User: The site I am looking at mixes exposed hydrophobic side chains with acids, lysines and backbone groups, so a binder has to cover greasy surface while finding partners for the polar atoms it takes away from water. The protein is the anaerobic ribonucleoside-triphosphate reductase-activating protein from Oscillospiraceae, and the binder is a nanobody.

Target: MECNICLMDITYSSSVDGTGFRDVLFVAGCPHRCEGCHNPKTWDFNAGKKVNCDEIFLNLNKSSITNVTFSGGEPFCQAEALLYLARRIKKETKKTIWIYSGYLFEEIILDKIKLNLLKECDVLVDGKFEKDKKGLNLKFKGSENQRIIDIKKSLKENKVILF

Starting nanobody: DVQLVESGGGLVNPGGSLRLSCAASGRIDGNTHMGWFRQAPGKEREFVVAIKNSLVFSDAVSLEGRFTISRDNAKNTVYLQINSLRPEDTAVYYCASALSRGGRGIHEPENVDYWGQGTLVTVSS

The two are predicted to dock like this:
């Protein structure tokens, strides 16, 4: 199966993109256009480079001590490709998956393809970056409006349960 | 700091192959991209391919799979294998290196931290 992700970058062993050390995929493309965005070039879906999903998996699997974060522009705009990757991670490793999105949990669950990807992730950080709510002491999020959501508990309870 | 030295350029017939080398001096870590750009006469410098921790970033569609990057970590050297050379591949090829910061990627020239001097590839017409 041929699967590609439009990828801006991957950062290894980050301590600021979720709990522990995580290898972070920064995907291309973002429809949100947040004011004060640090990476406005990521708004263009053509800004990244296509990288084969299986090559990404093999690359992530070189480390046994790091987990995975999907970030960048908007991961849910590449939900089918990321779903393939997430399923392989879940099947072949014990790594946890964090996912960052400008969409809200309530929006994601209404879209069948996005929901399928969400189900394969462990933690969702949702909400658009809001410049007026930026905080210097925020952990794992850029602005106070964003939520850190336990995906499995939230899906089970059919409501947002914070992580 | 990092210094990048390219070699392997030259004159080649259409359909031929070349292997470019880029030797890096200084400290290179796993969050550093290394890669290649090229600049044809009268054109802007354009991204060709990069590698980071064995993961390859390329414009495979526009290059039709003719460009292959590899890395020898022991020699701190990256290679660009160019196959099925065409006259439009004539350019100065630049080795480039960048630290990843906030997911900005190396494929934009403004994100490159270190450039080599360039090596000329000429494909006869």
């Amino acid at each position: 199966m041929e699967c590609n992700i439009c990828l801006m970058d991957i950062t290894y062993s980050s301590s600021v993109d979720g709990t522990g050390f995580r290898d972070v995929l920064f995907v291309a493309g973002c429809p949100h256009r947040c004011e004060g965005c640090h990476n406005p070039k990521t708004w263009d879906f053509n800004a990244g480079k296509k990288v084969n999903c299986d090559e990404i998996f093999l690359n992530l699997n070189k480390s046994s001590i790091t987990n995975v974060t999907f970030s960048g522009g908007e991961p849910f705009c590449q939900a089918e490709a990321l779903l393939y990757l997430a399923r392989r991670i879940k099947k072949e490793t014990k790594k946890t998956i964090w996912i960052y999105s400008g969409y809200l949990f309530e929006e994601i669950i209404l879209d069948k393809i996005k929901l399928n990807l969400l189900k394969e992730c462990d933690v969702l950080v949702d909400g658009k970056f809001e410049k007026d709510k930026k905080g210097l002491n925020l952990k794992f999020k850029g602005s106070e409006n964003q939520r850190i959501i336990d995906i499995k508990k939230s899906l089970k309870e059919n409501k947002v349960i914070l992580f | 700091d990092v210094q990048l030295v390219e070699s392997g350029g030259g004159l080649v017939n259409p359909g031929g192959s070349l292997r470019l080398s880029c030797a890096a001096s200084g400290r290179i870590d796993g969050n550093t991209h290394m890669g290649w750009f090229r600049q044809a006469p009268g054109k802007e410098r354009e991204f060709v391919v990069a590698i980071k921790n064995s993961l390859v970033f390329s414009d495979a569609v526009s290059l039709e799979g003719r460009f292959t990057i590899s890395r020898d970590n022991a020699k701190n050297t990256v290679y660009l294998q160019i196959n099925s050379l065409r006259p439009e591949d004539t350019a100065v090829y630049y080795c480039a290196s960048a630290l990843s910061r906030g997911g900005r990627g190396i494929h934009e020239p403004e994100n490159v931290d270190y450039w080599g001097q360039g090596t000329l590839v000429t494909v006869s017409s």

How do they meet?

Advisor: All structures and mutation effects here come from computational prediction, and none is measured. Numbering runs sequentially along each chain, without an antibody scheme.

The nanobody's CDR1 loop meets target Asp9 and Tyr12. CDR2 spans strand residues and the helix bearing target Glu55, Ile56 and Asn59, while CDR3 reaches target Met8, Asn39 and Lys41. Each round compares a mutation with the incumbent, the best design so far.

User: The first round is Gly102→Arg. True or false: the variant and the incumbent are predicted to bind about equally?

Advisor: False; the variant is predicted to bind better. In CDR3, Gly102 offers only a backbone hydrogen bond to target Asn39. Arginine forms a salt bridge with target Asp17 and rests against Phe26. Elsewhere, binder Ser54 gains a hydrogen bond to target Asn59, and binder His33 loses its packing against Asp9. A long side chain with a positive tip plausibly suits an acid beside an aromatic ring. Arg102 is carried forward.

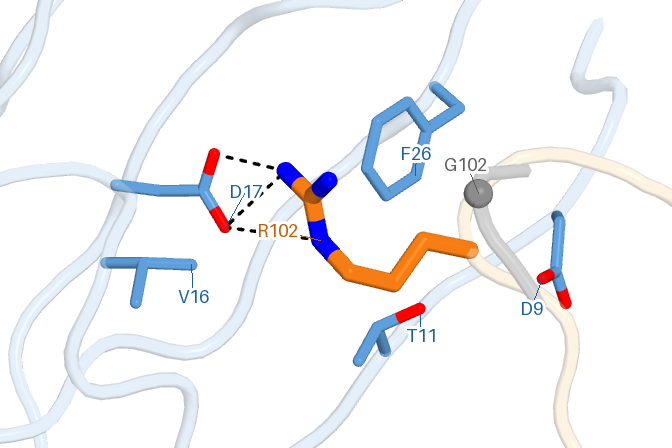
Gly102→Arg near target Asp17 and Phe26, with the old side chain gray, the new one orange and target residues blue. These views use one predicted model apiece and draw its polar contacts as dashes; the text counts only contacts that most of the models share.

User: Is the predicted effect of Glu108→Tyr on affinity positive, negative or null?

Advisor: Essentially null. This CDR3 glutamate only grazes target Lys41, whereas tyrosine lies against it. The added packing may simply offset the loss of a negative charge near the lysine. The incumbent keeps Glu108.

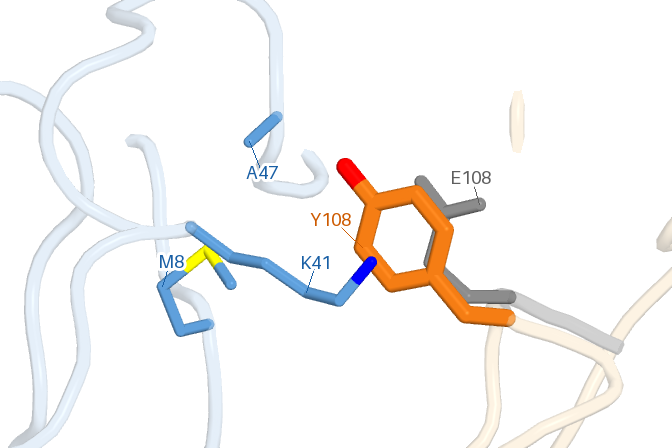
Glu108→Tyr with target Met8, Lys41 and Ala47.

User: Is the Phe57→Pro variant modelled as a stronger binder than the incumbent?

Advisor: No, it is modelled as far weaker. Phe57 in CDR2 covers target Leu7, Asp9, Lys49 and Val51, and with proline the nanobody cannot be placed reliably. Proline removes the broad aromatic surface and restricts the backbone, and either could be responsible. Phe57 stays.

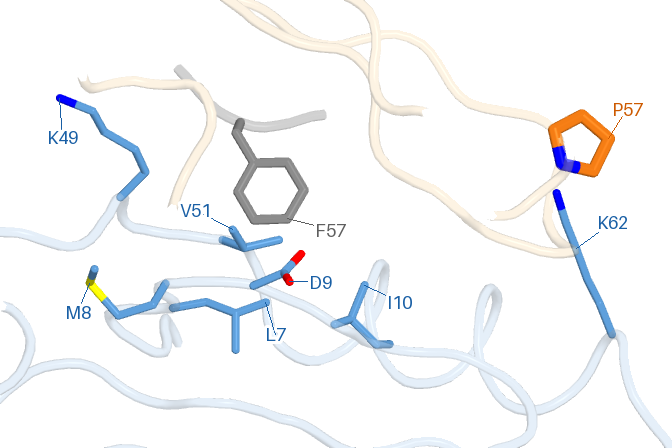
Phe57→Pro laid onto the incumbent's pose, near target Leu7, Asp9, Lys49 and Val51.

User: Could Gly105→Glu boost binding?

Advisor: No, it is predicted to reduce binding sharply. Gly105 in CDR3 lightly brushes target Met8 and Asp9, and the variant has no trustworthy bound arrangement. A side chain may crowd the loop here, and an acid near Asp9 could add repulsion. The glycine is retained.

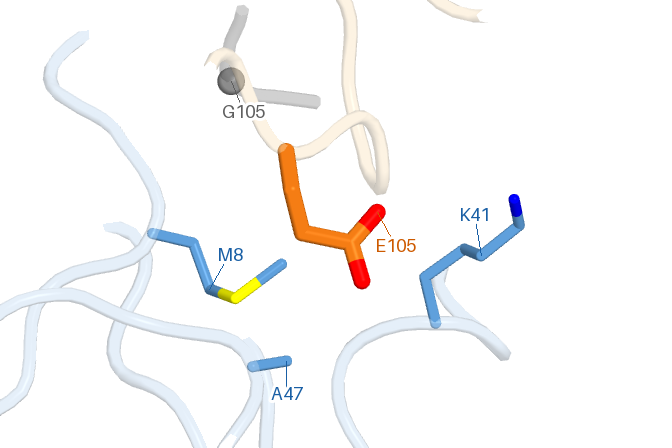
Gly105→Glu with target Met8, Lys41 and Ala47.

User: Would Leu55→Gln count as an affinity-maturing mutation?

Advisor: No, it greatly erodes predicted affinity. Leu55 in CDR2 nestles among target Val51, Glu55, Ile56 and Asn59, where strand meets helix. With glutamine, the docking becomes uncertain. The two side chains are similar in size, so a polar amide probably substitutes poorly for leucine's branched hydrocarbon. Leu55 stays.

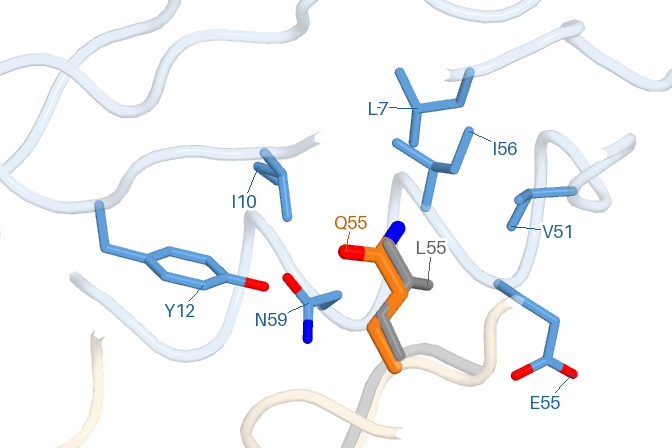
Leu55→Gln laid onto the incumbent's pose, near target Val51, Glu55, Ile56 and Asn59.

User: Classify predicted binding after Gly103→Val as increased, decreased or unchanged.

Advisor: Decreased. The backbone of Gly103 in CDR3 hydrogen-bonds to target Asp9 and Asn39. Valine trades those bonds for packing against Phe26 and Asn39, while binder Asn111 gains a hydrogen bond to target Lys41. Glycine may permit a close backbone approach that is worth more than the new contacts. The mutation is dropped.

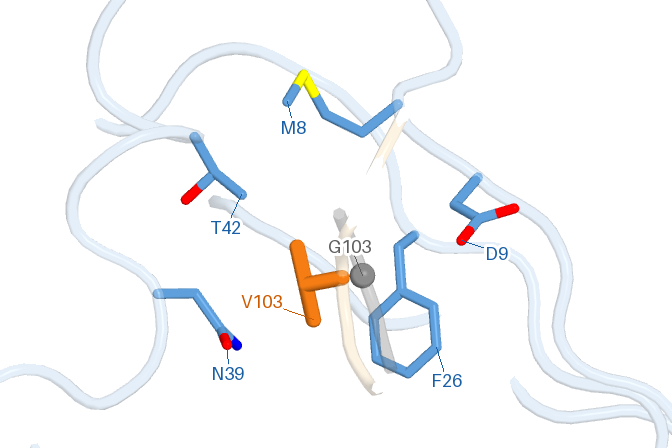
Gly103→Val with target Asp9, Phe26 and Asn39.

User: True or false: the Ser100→Gly variant and the incumbent are expected to bind about equally?

Advisor: True, the predictions are about equal. Ser100 in CDR3 hydrogen-bonds to target Asp9 in the starting design, but in the incumbent it merely skims Thr11. Glycine makes no consistent contact, so little seems to be at stake. The incumbent keeps serine.

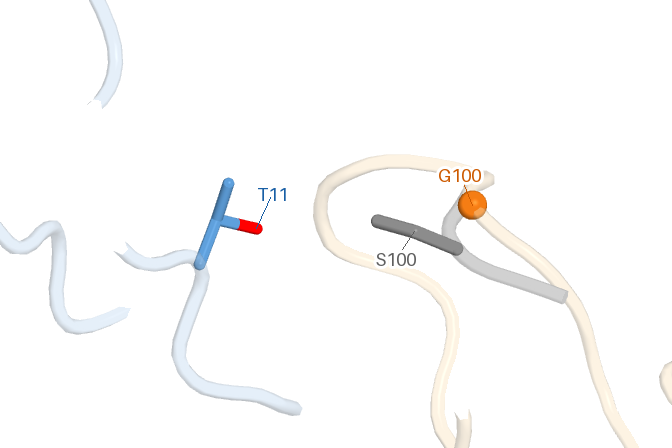
Ser100→Gly beside target Thr11.

User: Is the computed effect of Arg104→Lys on affinity positive, negative or null?

Advisor: About null. Arg104 in CDR3 makes only glancing contact with target Asp9, His38 and Asn39. Lysine preserves the charge and adds a hydrogen bond to the His38 backbone, which may do little more than replace a bond to water. Arg104 remains.

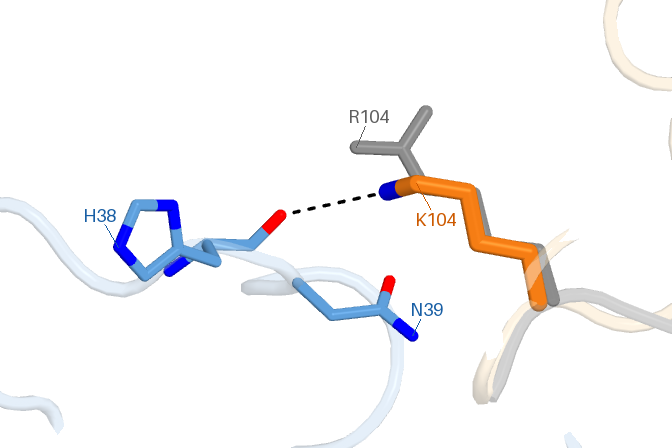
Arg104→Lys with target His38 and Asn39.

User: Is the His107→Ile variant a stronger binder than the incumbent?

Advisor: No, it is predicted to be roughly equivalent. His107 in CDR3 lies against target Met8 and Lys49 and hydrogen-bonds to the Ala47 backbone. Isoleucine keeps only the Met8 packing. Either the lost contacts contribute little, or a more hydrophobic partner for methionine compensates. The incumbent is unchanged.

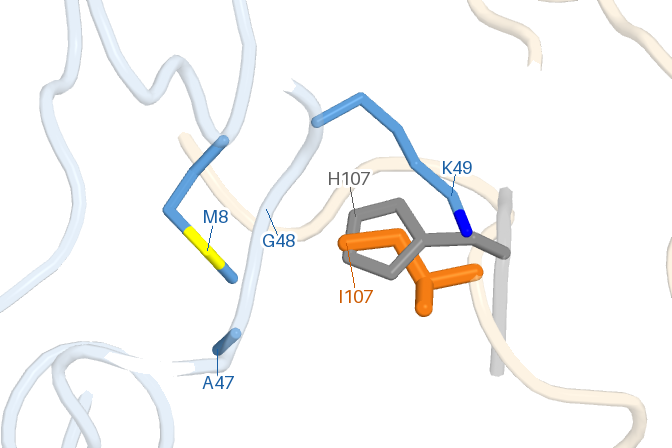
His107→Ile with target Met8, Ala47 and Lys49.

User: Could Leu55→Phe boost binding?

Advisor: No, modelled binding falls steeply. Leucine's fit against target Val51, Glu55, Ile56 and Asn59 gives way to a complex with no dependable geometry. Taken with the glutamine result, this suggests that the spot selects for size and shape as well as hydrophobicity. Leucine is kept.

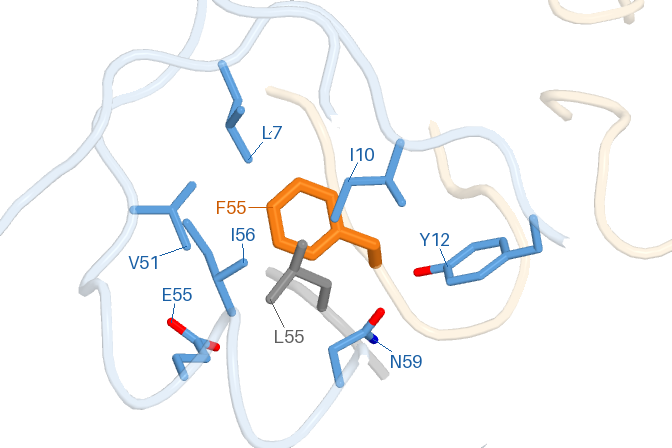
Leu55→Phe with target Val51, Glu55, Ile56 and Asn59.

User: Would Gly105→Tyr mature affinity?

Advisor: No, it severely erodes computed affinity. Where glycine hardly meets target Met8 and Asp9, tyrosine presses against both, as well as Lys41 and Thr42, and hydrogen-bonds to Asn39. Binder Glu108 also gains packing against Lys41, while binder Gly103 loses its backbone bond to Asp9. These mostly added contacts do not explain so large a drop. Since glutamate also fares badly, the loop may need glycine's small size or flexibility. Gly105 stays.

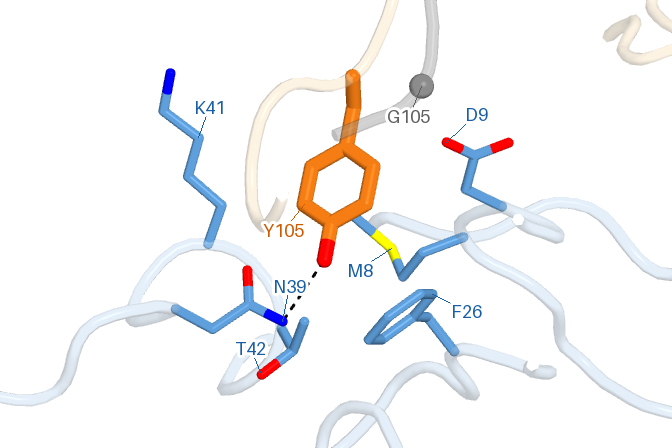
Gly105→Tyr with target Met8, Asp9, Asn39, Lys41 and Thr42.

User: Is predicted binding increased, decreased or unchanged by Gly103→Arg?

Advisor: Decreased. Arginine keeps the backbone hydrogen bond to target Asn39, loses the one to Asp9, and adds a salt bridge with Asp17 and packing against Phe26. Binder Arg102 already engages those last residues in the incumbent, so the arginines may compete. As with valine, giving up glycine may also strain the loop. Gly103 remains.

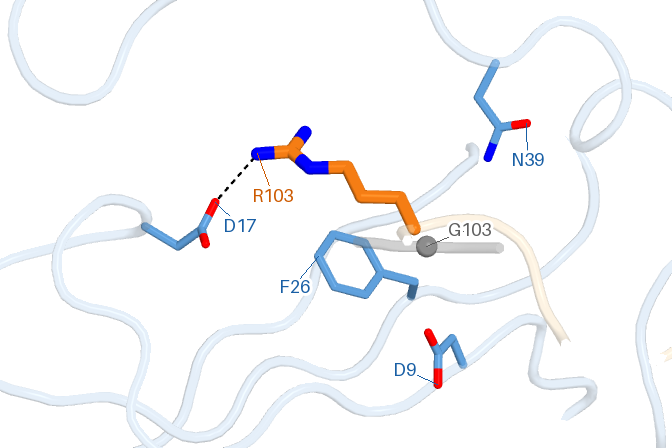
Gly103→Arg with target Asp9, Asp17, Phe26 and Asn39.

User: True or false: Val56→Ala leaves predicted binding about equal to the incumbent's?

Advisor: False; the variant is predicted to bind far worse. Val56 in CDR2 scarcely reaches target Val51, yet alanine leaves the nanobody without a reliable placement. Direct contacts do not account for this. Valine may help hold its neighbours, Leu55 and Phe57, in position, and it is retained.

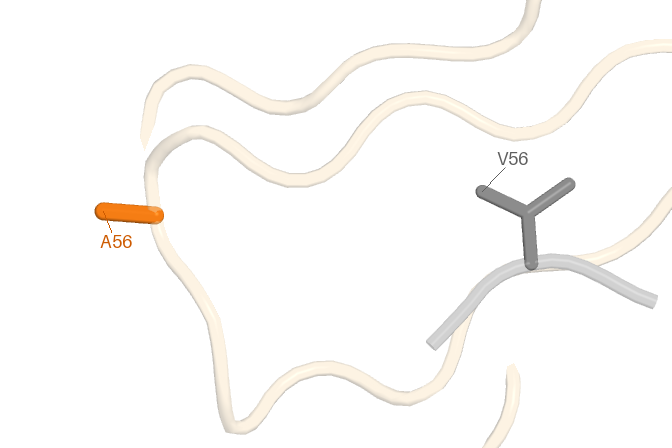
Val56→Ala laid onto the incumbent's pose, with no target residue near enough to be drawn.

User: Is the modelled effect of Gly30→Ile on affinity positive, negative or null?

Advisor: Positive. Gly30 in CDR1 only grazes target Tyr12, whereas isoleucine packs against it, plausibly shielding more of the aromatic surface from water. Binder Gly103 loses its backbone bond to target Asp9 here too, so that loss alone is unlikely to explain the earlier setbacks. Ile30 joins Arg102 in the incumbent.

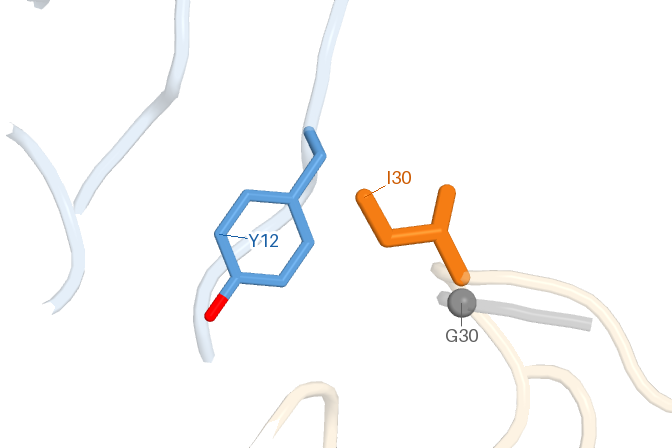
Gly30→Ile beside target Tyr12.

User: Is the His107→Tyr variant a stronger binder than the incumbent?

Advisor: Yes, it is predicted to be stronger. Tyrosine preserves histidine's packing against target Met8 and Lys49, and its hydrogen bond goes to the backbone of Met8 instead of Ala47. Binder Phe57 loses its packing against target Asp9. Isoleucine only broke even in an earlier incumbent, so the benefit may come from combining a larger ring with a well-placed polar group. Tyr107 is carried forward.

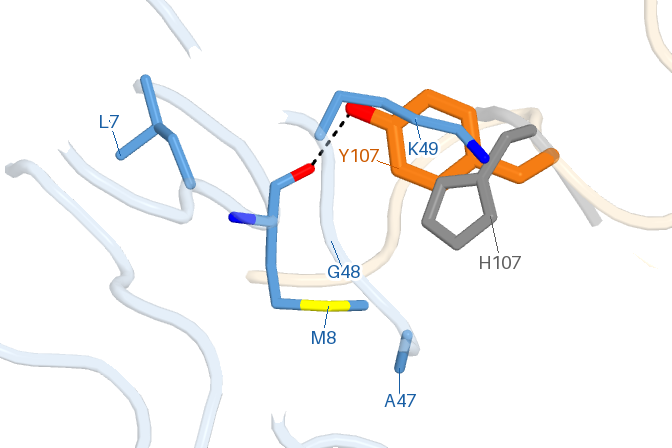
His107→Tyr with target Met8, Ala47 and Lys49.

User: Could Leu55→Arg boost binding?

Advisor: No, it is expected to reduce binding greatly. Target Glu55 is among leucine's neighbours and might seem a partner for arginine, but no credible bound arrangement emerges. A long, charged side chain probably fits poorly beside target Val51 and Ile56. Leu55 stays.

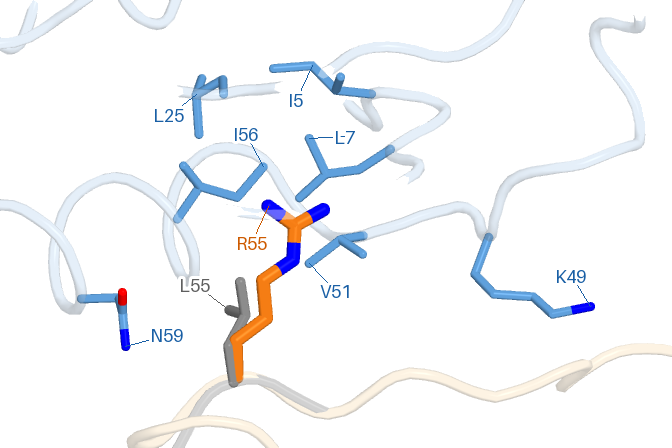
Leu55→Arg laid onto the incumbent's pose, near target Leu7, Val51, Ile56 and Asn59.

User: Which design comes out best overall?

Advisor: The one carrying Gly30→Ile + Gly102→Arg + His107→Tyr. It is predicted to bind far better than the starting nanobody, and its interface is modelled with confidence.

Final sequence: DVQLVESGGGLVNPGGSLRLSCAASGRIDINTHMGWFRQAPGKEREFVVAIKNSLVFSDAVSLEGRFTISRDNAKNTVYLQINSLRPEDTAVYYCASALSRRGRGIYEPENVDYWGQGTLVTVSS

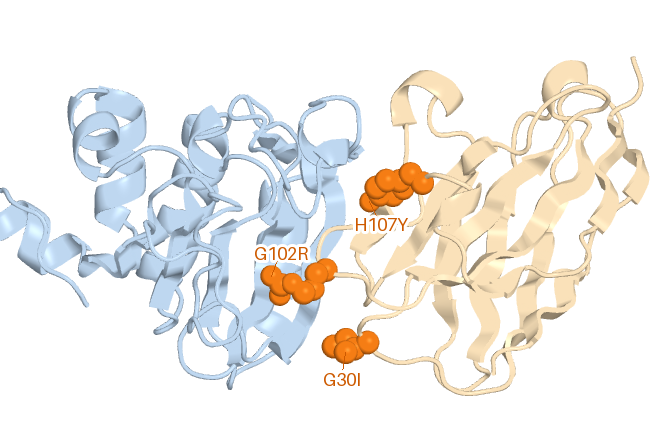
The final complex, with the target pale blue, the binder pale orange and the side chains of Ile30, Arg102 and Tyr107 as orange spheres.

User: What does this target want from a binder?

Advisor: The predictions favor a closely fitted hydrophobic stretch in CDR2: Leu55 against target Val51 and Ile56, Phe57 over target Leu7, Lys49 and Val51, and Val56 between them. Around it, they favor a hydrophobic side chain at binder position 30 for target Tyr12, a long positive one at 102 for target Asp17 and Phe26, and a hydrogen-bonding aromatic at 107 for target Met8 and Lys49.

The model also pairs binder Lys52 with target Asp9, binder Asp59 with target Lys49, and binder Glu110 with target Lys41, although no round tests these salt bridges. Binder positions 100, 104 and 108 tolerate the mutations tried without clear gain.

The predictions argue against making binder position 55 polar, charged or bulkier, trimming Val56, putting proline at 57, or adding side chains to Gly103 and Gly105, even when those side chains create new contacts.